# Designing a nanobody against a plant LYR motif protein

The target, an LYR motif-containing protein from a flowering plant (Magnoliopsida), possibly a single domain of it: MAKGSGLIWATAEDLARNRPVVLSLYRQILRALNSPELPLGHAARLAKKAECRAIFIFGAEERSLHNIRDLVEAARHTLGLLNRGRLP

The starting binder, a nanobody (VHH): QVQLVESGGGVVQPGRSLRLSCAASGFTFSTLYTGWYRQAPGKQRELVARIYSLFGATNYADSVKGRFTISRDNSKNTMYLQMNSLKPEDTAVYYCAAKLFNSGSPDGLYWGQGTQVTVSS

A model of the two together, with the target as the first chain:
């Protein structure tokens, strides 16, 4: 018996609408990691940027609308913390 | 593939603490988040806490903020839920869960078996 999967396959329109948002959040996070307000040394900043790139590479292949929305939510939450000088 | 096994549940008095563990295999960057849900008898399963793969950012249900802490030890592929100041309303079966990127599964989520937490005076 199916239990309401929660998976909704993104249409081409959904992908076109969400891709600029995802790319914008990605770029904003990379930029925010450069802030001198963060308690990060140079090597830690590079490691965080690499981690971010890996996650967004996986997310770029995503076709579930629910998972795309969750990635956007995670990115916005994280960016908010970084912009306040906080690490998650 | 991700497999999830919970442990640490039990019966405790109000005001006490418990720590739940979720041992995962395949716990990698391919996972969008892992987290804890709970289901009390006669109620719908609800989110308790989740931790995103992105920098370990966390999210909590309002009812547990300040009392529960989710954490992750990647070297052991294990996620934890520290539950402090337990109340009778925290009584439920607690499930760990994982959501993977690009899952072909119609459910979208992988679930553990559940562990019972009972808080009674």
């Amino acid at each position: 018996m199916a239990k309401g999967s929660g998976l909704i396959w993104a249409t081409a329109e959904d992908l076109a609408r969400n891709r600029p948002v995802v790319l914008s959040l990605y770029r904003q996070i990379l930029r925010a990691l450069n802030s001198p307000e963060l308690p990060l040394g140079h090597a830690a900043r590079l490691a965080k940027k690499a981690e971010c790139r890996a996650i967004f590479i996986f997310g770029a292949e995503e076709r579930s609308l629910h998972n795309i929305r969750d990635l956007v939510e995670a990115a916005r939450h994280t960016l908010g913390l970084l912009n306040r000088g906080r690490l998650p | 593939q991700v497999q999830l096994v919970e442990s640490g549940g039990g019966v405790v008095q109000p005001g006490r603490s418990l720590r739940l563990s979720c041992a995962a295999s395949g716990f990698t960057f391919s996972t969008l988040y892992t987290g804890w849900y709970r289901q009390a008898p006669g109620k719908q399963r609800e989110l308790v806490a989740r931790i995103y793969s992105l920098f370990g950012a966390t999210n909590y249900a309002d009812s547990v903020k300040g009392r529960f802490t989710i954490s992750r030890d990647n070297s052991k592929n294990t996620m934890y839920l520290q539950m402090n100041s337990l109340k009778p309303e925290d009584t439920a079966v607690y499930y760990c869960a994982a959501k993977l990127f690009n899952s072909g599964s119609p459910d979208g989520l992988y679930w553990g078996q559940g562990t019972q937490v009972t808080v009674s005076s």

Numbering runs sequentially along each chain rather than by an antibody scheme. Every structure and binding effect described here is computed, and none is measured.

The site is mostly helical. The binder's CDR2 loop meets a largely hydrophobic target patch around Cys52, Ile55, Thr78 and Pro88, while CDR1 rests against target Asp70 and Leu71. CDR3 covers target Phe58 and a polar stretch including Glu61, Glu62 and Asn67. Each mutant is compared with the baseline, the best design so far.

1. The first mutant combines Ser53→His, Gly56→Ile and Asn102→His. Ser53 and Gly56 only graze the target, while Asn102 hydrogen-bonds to the backbone of target Phe58 and Glu62. Predicted affinity is much lower, and no reliable binding pose emerges. Larger side chains may crowd CDR2, or histidine may fail to replace the asparagine's bonds.

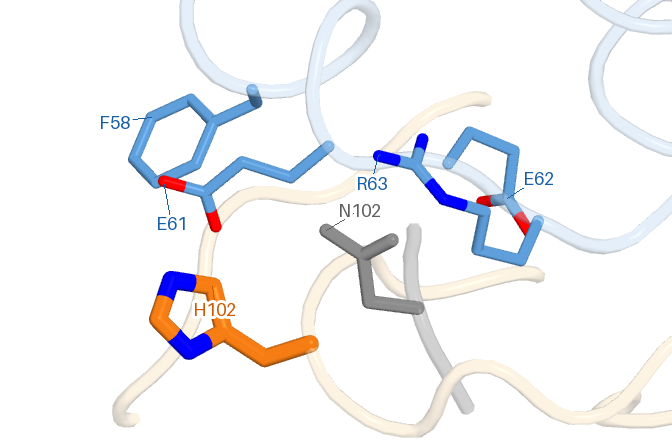
Asn102→His overlaid on the baseline pose near target Phe58, Glu61 and Glu62, with the old side chain gray, the new one orange and target residues blue. Dashes in these pictures mark polar contacts in a single prediction; some don't hold up in repeat predictions, and the text doesn't count them.

2. Next come Ser30→Leu, Phe55→Leu and Ala57→Trp. Ser30 brushes target Phe58, Phe55 lies among target Ile29, Leu33, Cys52 and their neighbors, and Ala57 touches target Pro88. The mutant is predicted to bind more tightly and becomes the baseline. Leu30 packs against target Phe58, Leu55 covers a smaller patch, and Trp57 reaches target Leu81 and Leu87 while hydrogen-bonding to Thr78. The added nonpolar contact plausibly outweighs a lost salt bridge between binder Arg50 and target Glu73.

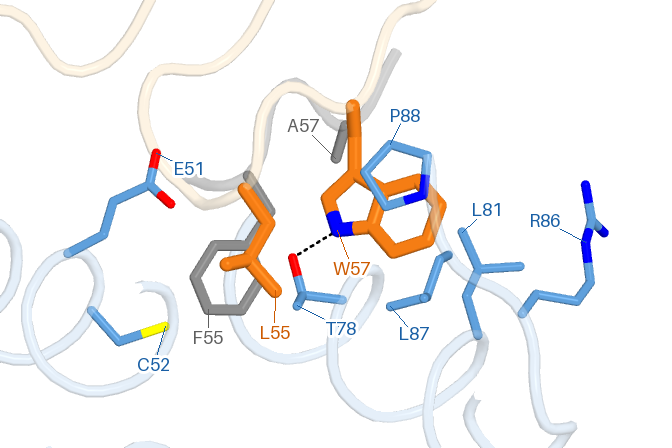
Phe55→Leu and Ala57→Trp beside target Cys52, Thr78, Leu81 and Pro88.

3. Leu55→Phe and Trp57→Ala restore the original residues beside target Thr78, and Asn102→Gly removes the side chain bonded to the target backbone. The modelled interface deteriorates sharply. Phe55 regains target Ile29 and Leu33, but Ala57 keeps only target Pro88 and Gly102 makes no lasting contact, so both loops probably lose grip.

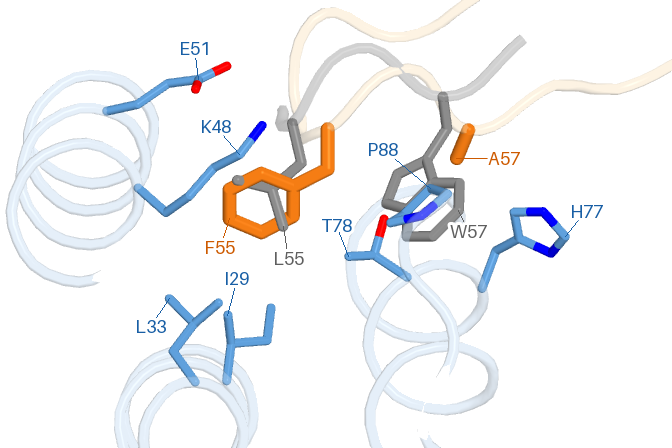
Leu55→Phe and Trp57→Ala among target Ile29, Leu33, Thr78 and Pro88.

4. This mutant carries Phe29→Ser, Leu30→Tyr, Thr34→Met and Asn102→Arg. Phe29 skims target Phe58, Leu30 rests on it, Thr34 has no stable contact, and Asn102 lies against target Glu61. Predicted affinity is higher, and all four swaps enter the baseline. Tyr30 spans target Ile55 and Phe58, while Arg102 forms a salt bridge with target Glu61 and retains the backbone bond to Glu62. Charge pairing and broader packing are both plausible contributors.

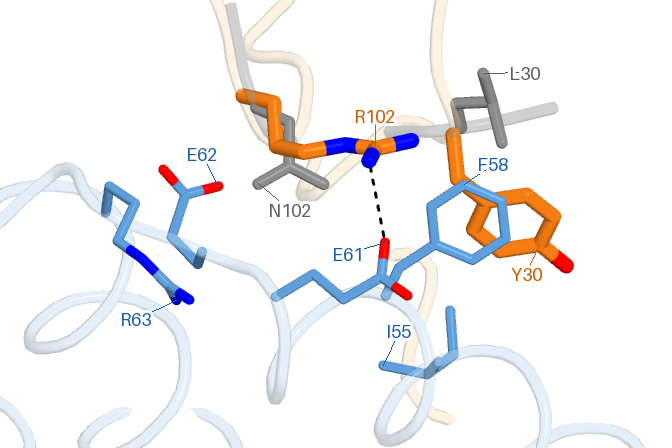
Asn102→Arg and Leu30→Tyr with target Ile55, Phe58, Glu61 and Glu62.

5. The swaps are Leu55→Tyr, Lys99→Tyr, Arg102→His and Gly104→Leu. Leu55 sits by target Cys52, Lys99 and Arg102 pair with target Asp70 and Glu61, and Gly104 has no steady partner. The mutant is predicted to bind far more weakly and cannot be placed with confidence. Removing two positive charges that face acidic residues is a likely cost.

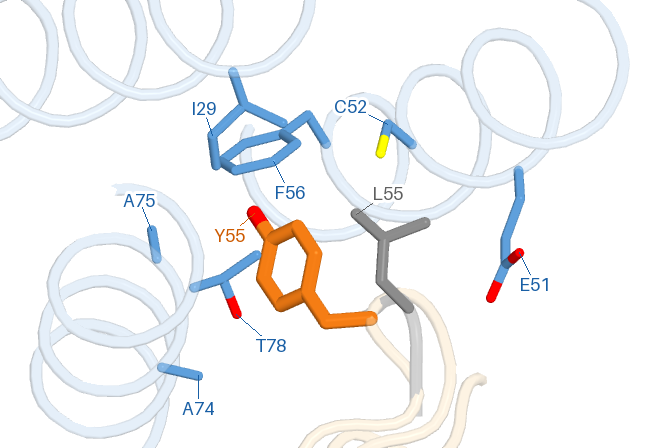
Leu55→Tyr overlaid on the baseline pose near target Ile29, Cys52 and Thr78.

6. Tyr30→Ser, Leu55→Phe and Trp57→Ala arrive with Ser105→Pro. Tyr30 covers target Ile55 and Phe58, Leu55 touches target Cys52, and Trp57 now lies on target Ala74, His77 and Pro88; Ser105 has no firm contact. Predicted affinity is far lower. Ser30 retains only target Phe58, Ala57 only target Pro88, and binder Leu54 also loses packing. The small side chains probably leave too much surface uncovered.

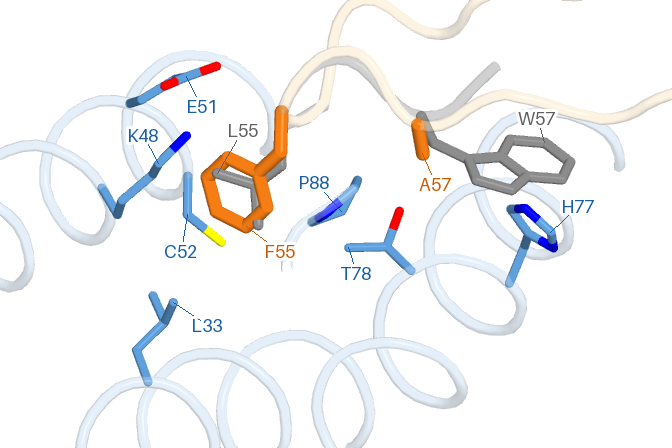
Leu55→Phe and Trp57→Ala beside target Leu33, Cys52, His77 and Pro88.

7. Here the swaps are Leu32→Ile, Leu100→Gln and Ser103→Tyr. Leu32 contacts target Asn67, Asp70 and Leu71, the Leu100 backbone bonds to target Asn67, and Ser103 grazes target Trp9. The modelled interface deteriorates badly, leaving no dependable pose. The cause is unclear, though even isoleucine can disturb a leucine site because it branches closer to the backbone.

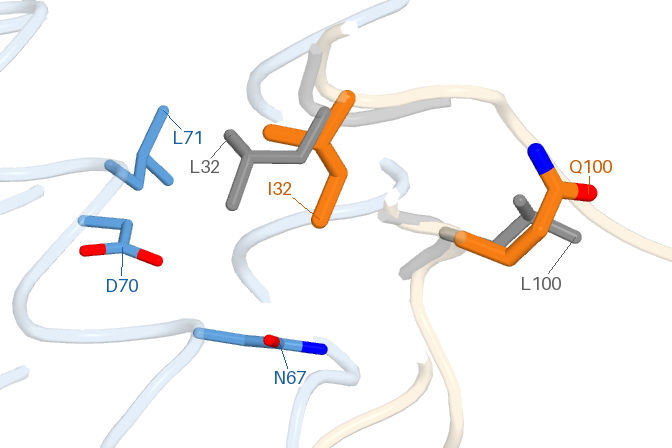
Leu32→Ile and Leu100→Gln overlaid on the baseline pose by target Asn67, Asp70 and Leu71.

8. Phe101→Leu accompanies Ser29→Tyr and Ser105→Tyr. The serines make little or no contact, whereas Phe101 nestles among target Ile55, Phe58, Gly59 and Leu71. This mutant is predicted to bind much more weakly. Leu101 only skims the surface, and neither tyrosine gains a firm hold. Leucine seems too small to replace the ring.

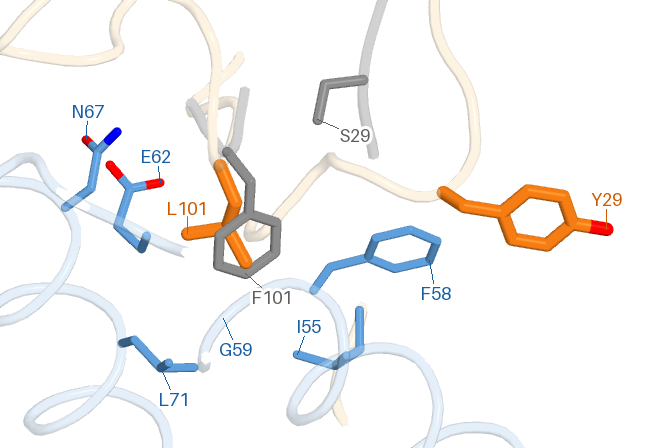
Phe101→Leu and Ser29→Tyr with target Ile55, Phe58, Gly59 and Leu71.

9. Tyr30→Leu changes the residue on target Ile55 and Phe58, while Gly104→Asp and Ser105→Pro alter CDR3 positions without stable contacts. The modelled interface improves, making this the baseline. Leu30 keeps the same partners, and Asp104 and Pro105 gain none, so the contacts do not explain the result. Proline might stiffen the loop in a useful shape.

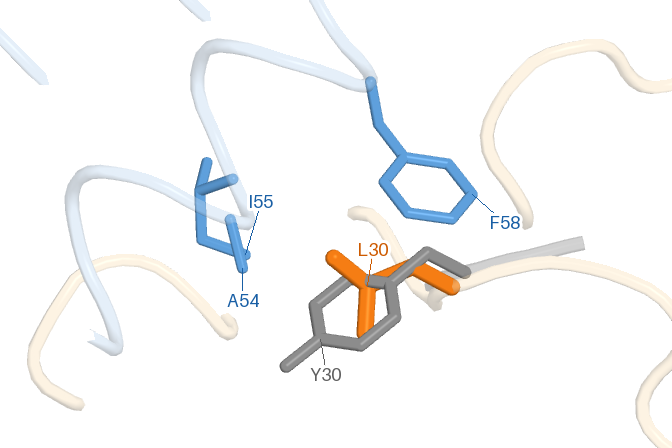
Tyr30→Leu beside target Ala54, Ile55 and Phe58.

10. This mutant joins Leu30→Ser, Leu55→Phe, Lys99→Arg and Arg102→Leu. The old leucines touch target Phe58 and Cys52 respectively, and the basic residues pair with target Asp70 and Glu61. Predicted affinity is much lower, with no trustworthy pose. Leu102 cannot form a salt bridge and Ser30 offers little nonpolar surface, and both may matter.

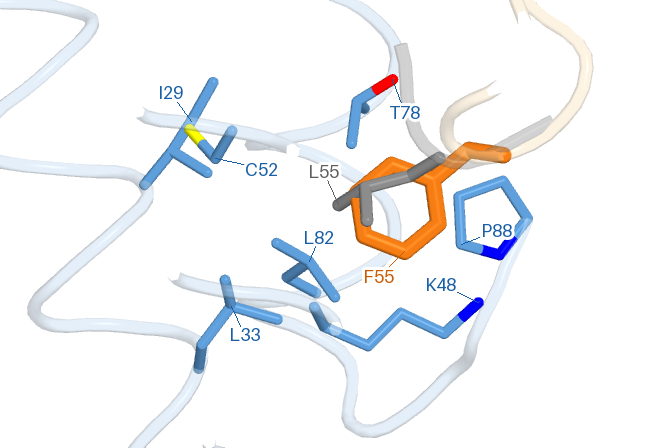
Leu55→Phe among target Leu33, Lys48, Cys52 and Thr78.

11. Tyr52→Thr, Trp57→Lys and Arg102→Lys replace two aromatics touching target Ala74 and the partner of target Glu61. The modelled interface deteriorates greatly. Thr52 still meets target Ala74, but Lys57 gives up target Ala74 and Pro88, lying on His77 and Leu81. Lys102 forms no salt bridge here. Lost ring packing and charge pairing may share the blame.

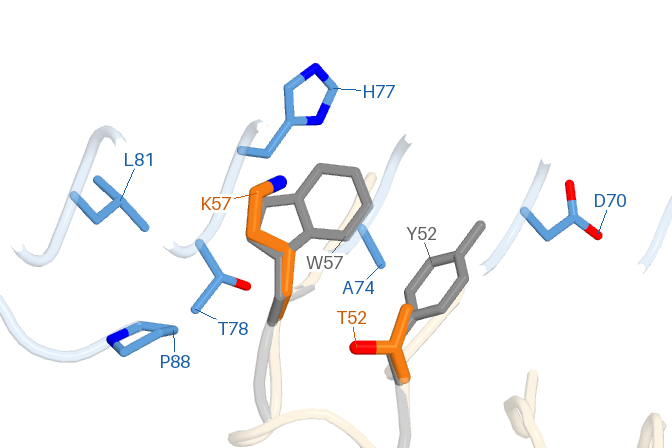
Trp57→Lys and Tyr52→Thr near target Ala74, His77, Leu81 and Pro88.

12. Tyr52→Arg, Leu55→Ile and Arg102→Met alter residues that contact target Ala74, Cys52 and Glu61, respectively. The mutant is predicted to bind far more weakly, and its placement is uncertain. Methionine is long like arginine but uncharged, which may hurt, as may the changed shapes in CDR2.

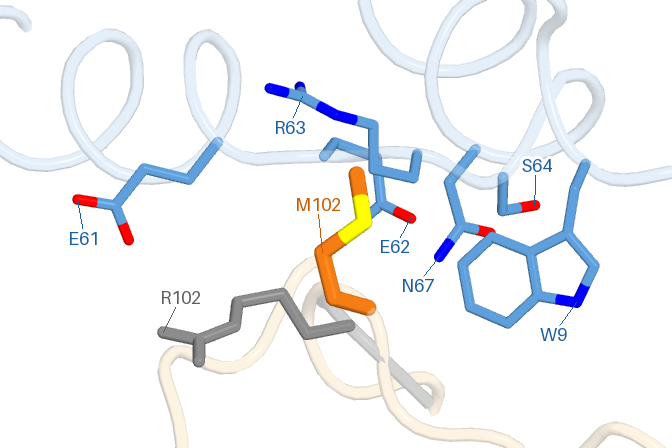
Arg102→Met overlaid on the baseline pose near target Trp9, Glu61 and Glu62.

13. Ser29→Tyr, Leu30→Phe and Leu32→Tyr put rings into CDR1, alongside Trp57→Thr. Ser29 and Leu30 border target Phe58, Leu32 touches target Asn67 and Leu71, and Trp57 covers target Ala74, His77 and Pro88. Predicted affinity ends up far lower. Tyr32 and Thr57 gain hydrogen bonds to target Glu62 and Thr78, but Phe30 leaves target Phe58, and binder Phe101 loses target Ile55 and Gly59. A bulkier CDR1 may displace that CDR3 ring.

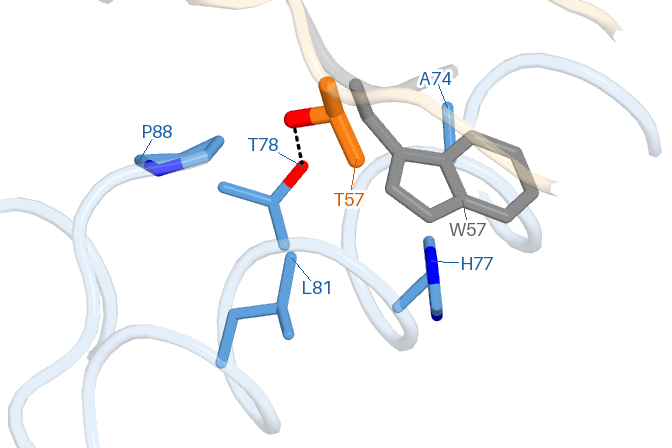
Trp57→Thr beside target Ala74, His77, Thr78 and Pro88.

14. Next are Tyr33→Phe, Leu100→Val and Arg102→Lys. Tyr33 brushes target Asp70, Leu100 bonds through its backbone to target Asn67, and Arg102 pairs with target Glu61. The modelled interface deteriorates markedly. Lys102 keeps the salt bridge this time, but Val100 loses the backbone bond. Valine's branching may shift the loop, and keeping the charge is evidently not enough.

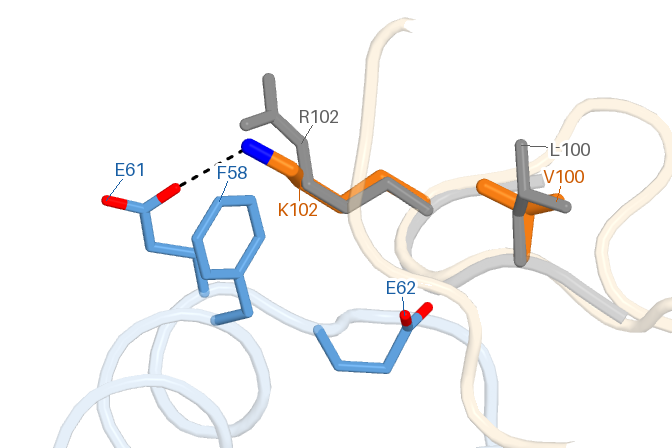
Arg102→Lys and Leu100→Val with target Phe58, Glu61 and Glu62.

15. The swaps are Leu30→Tyr, Leu32→His, Phe101→Ser and Pro106→Trp. The first three old residues together cover target Ile55, Phe58 and Leu71, while Pro106 rests on target Ile8, Trp9 and Ser64. Predicted affinity is much lower, and no convincing pose appears. Tyr30 served in an earlier baseline, so suspicion falls on the other swaps, particularly the loss of the Phe101 ring.

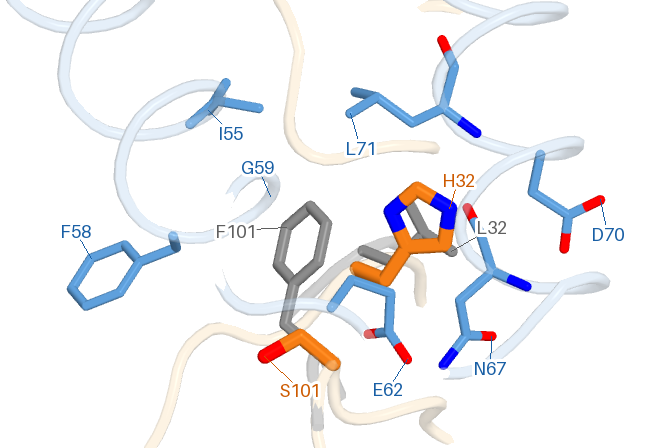
Phe101→Ser and Leu32→His near target Ile55, Phe58, Asn67 and Leu71.

16. Leu54→Trp, Leu55→Val and Phe101→Ala resize three hydrophobic residues. Leu54 touches target Ile55, Phe56, Ala74 and Ala75, Leu55 meets target Cys52, and Phe101 lies on target Phe58. The mutant is predicted to bind much more weakly, without a well-defined pose. Tryptophan may overfill its space while valine and alanine leave gaps.

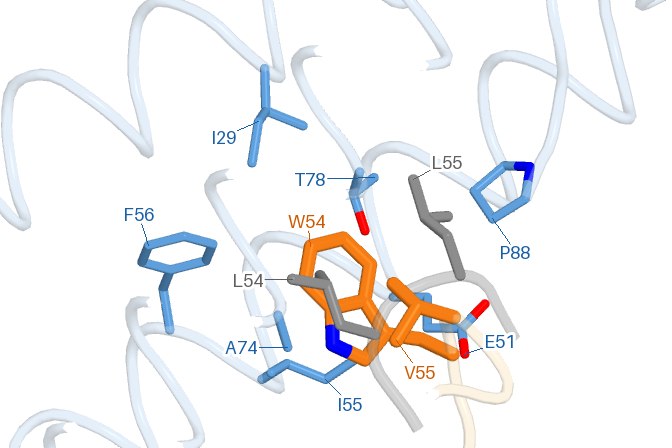
Leu54→Trp and Leu55→Val among target Ile55, Phe56, Ala74 and Thr78.

17. Leu32→Thr, Leu54→Phe and Arg102→Asn change residues facing target Leu71, Phe56 and Glu61, respectively. The modelled interface deteriorates severely, and the binder has no clear placement. Asn102 supported a pose in earlier designs, so a polar residue at 32 or a ring at 54 may be the greater disturbance.

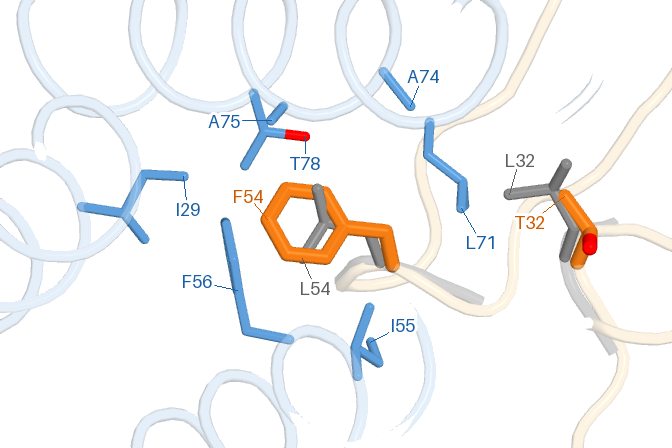
Leu54→Phe and Leu32→Thr with target Ile55, Phe56, Leu71 and Ala74.

18. Leu30→Ser, Leu55→Phe and Trp57→Ala restore starting residues where the baseline touches target Phe58, Cys52 and His77, and Arg102→Phe replaces the partner of target Glu61. Predicted affinity is far lower. Phe102 lies against target Phe58, Glu61 and Glu62 without a charge pair. Phe55 packs widely, but probably cannot offset the reduced contact at binder positions 30 and 57.

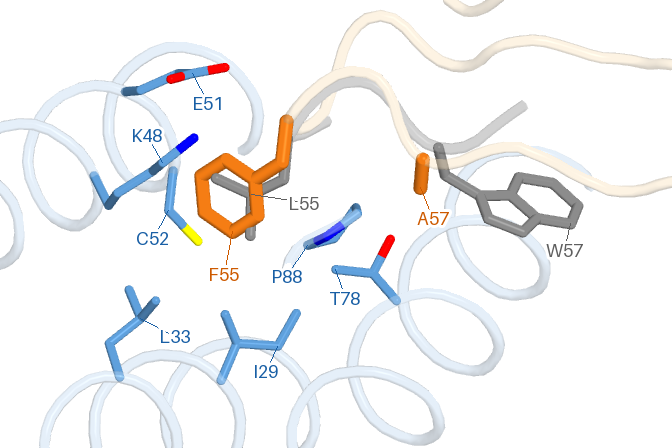
Leu55→Phe and Trp57→Ala among target Ile29, Leu33, Glu51 and Pro88.

19. Leu30→Ser, Leu55→Phe and Trp57→Ala recur at those same contacts, now with Lys99→Arg at the salt bridge to target Asp70. The mutant is predicted to bind far more weakly. Arg99 keeps the bridge and adds a hydrogen bond to target Asn67, while Ser30 loses target Ile55 and Ala57 loses target Ala74 and His77. With the charge pairs intact, reduced packing is the likelier cause.

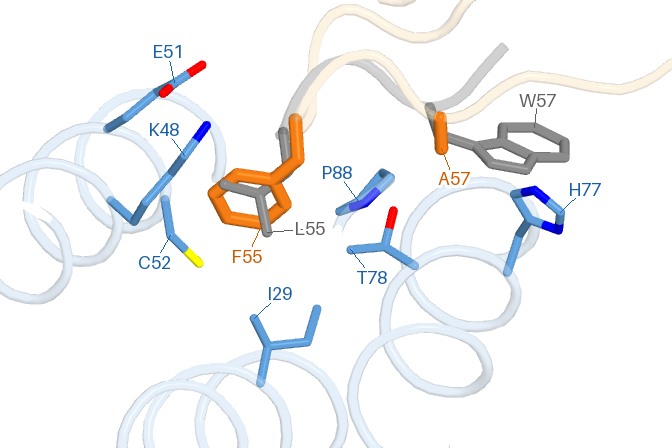
Leu55→Phe and Trp57→Ala beside target Cys52, His77, Thr78 and Pro88.

The best design overall is mutant 9, which has a confidently modelled interface and much higher predicted affinity than the start. It carries Phe29→Ser, Ser30→Leu, Thr34→Met, Phe55→Leu, Ala57→Trp, Asn102→Arg, Gly104→Asp and Ser105→Pro.

Its sequence: QVQLVESGGGVVQPGRSLRLSCAASGFTSLTLYMGWYRQAPGKQRELVARIYSLLGWTNYADSVKGRFTISRDNSKNTMYLQMNSLKPEDTAVYYCAAKLFRSDPPDGLYWGQGTQVTVSS

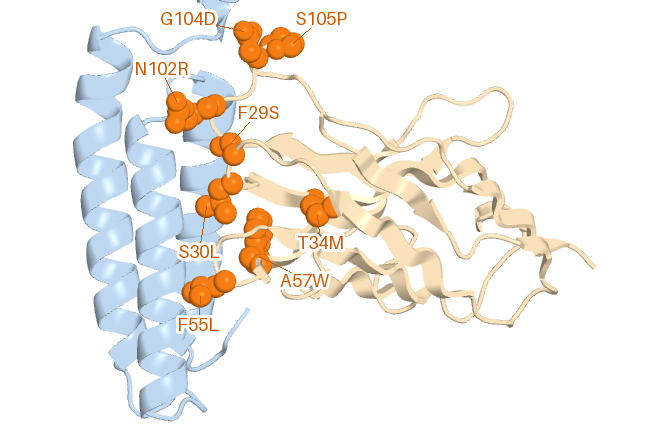
The final complex, with the target pale blue, the binder pale orange and side chains that differ from the start shown as orange spheres.

Against this target, the predictions favor closely fitted hydrophobic packing, although swaps always come in groups and each positional preference is an inference. Binder Leu30, Leu32 and Phe101 cover target Ile55, Phe58 and Leu71. In CDR2, medium-sized leucines at 54 and 55 fit around target Phe56 and Cys52, while aromatic Tyr52 and Trp57 together cover target Ala74, His77 and Pro88.

At the polar edge, the predictions favor positive side chains, with binder Lys99 facing target Asp70 and Arg102 facing target Glu61. They also favor a CDR3 shape that preserves backbone bonds from binder positions 100 and 102 to target Asn67 and Glu62. In the final model, binder Pro106 and Asp107 extend the contact to target Trp9 and His66. The predictions argue against shrinking binder residues 30, 57 or 101, placing rings at 32, 54 or 55, removing the positive charges, or trading away packing for an extra hydrogen bond.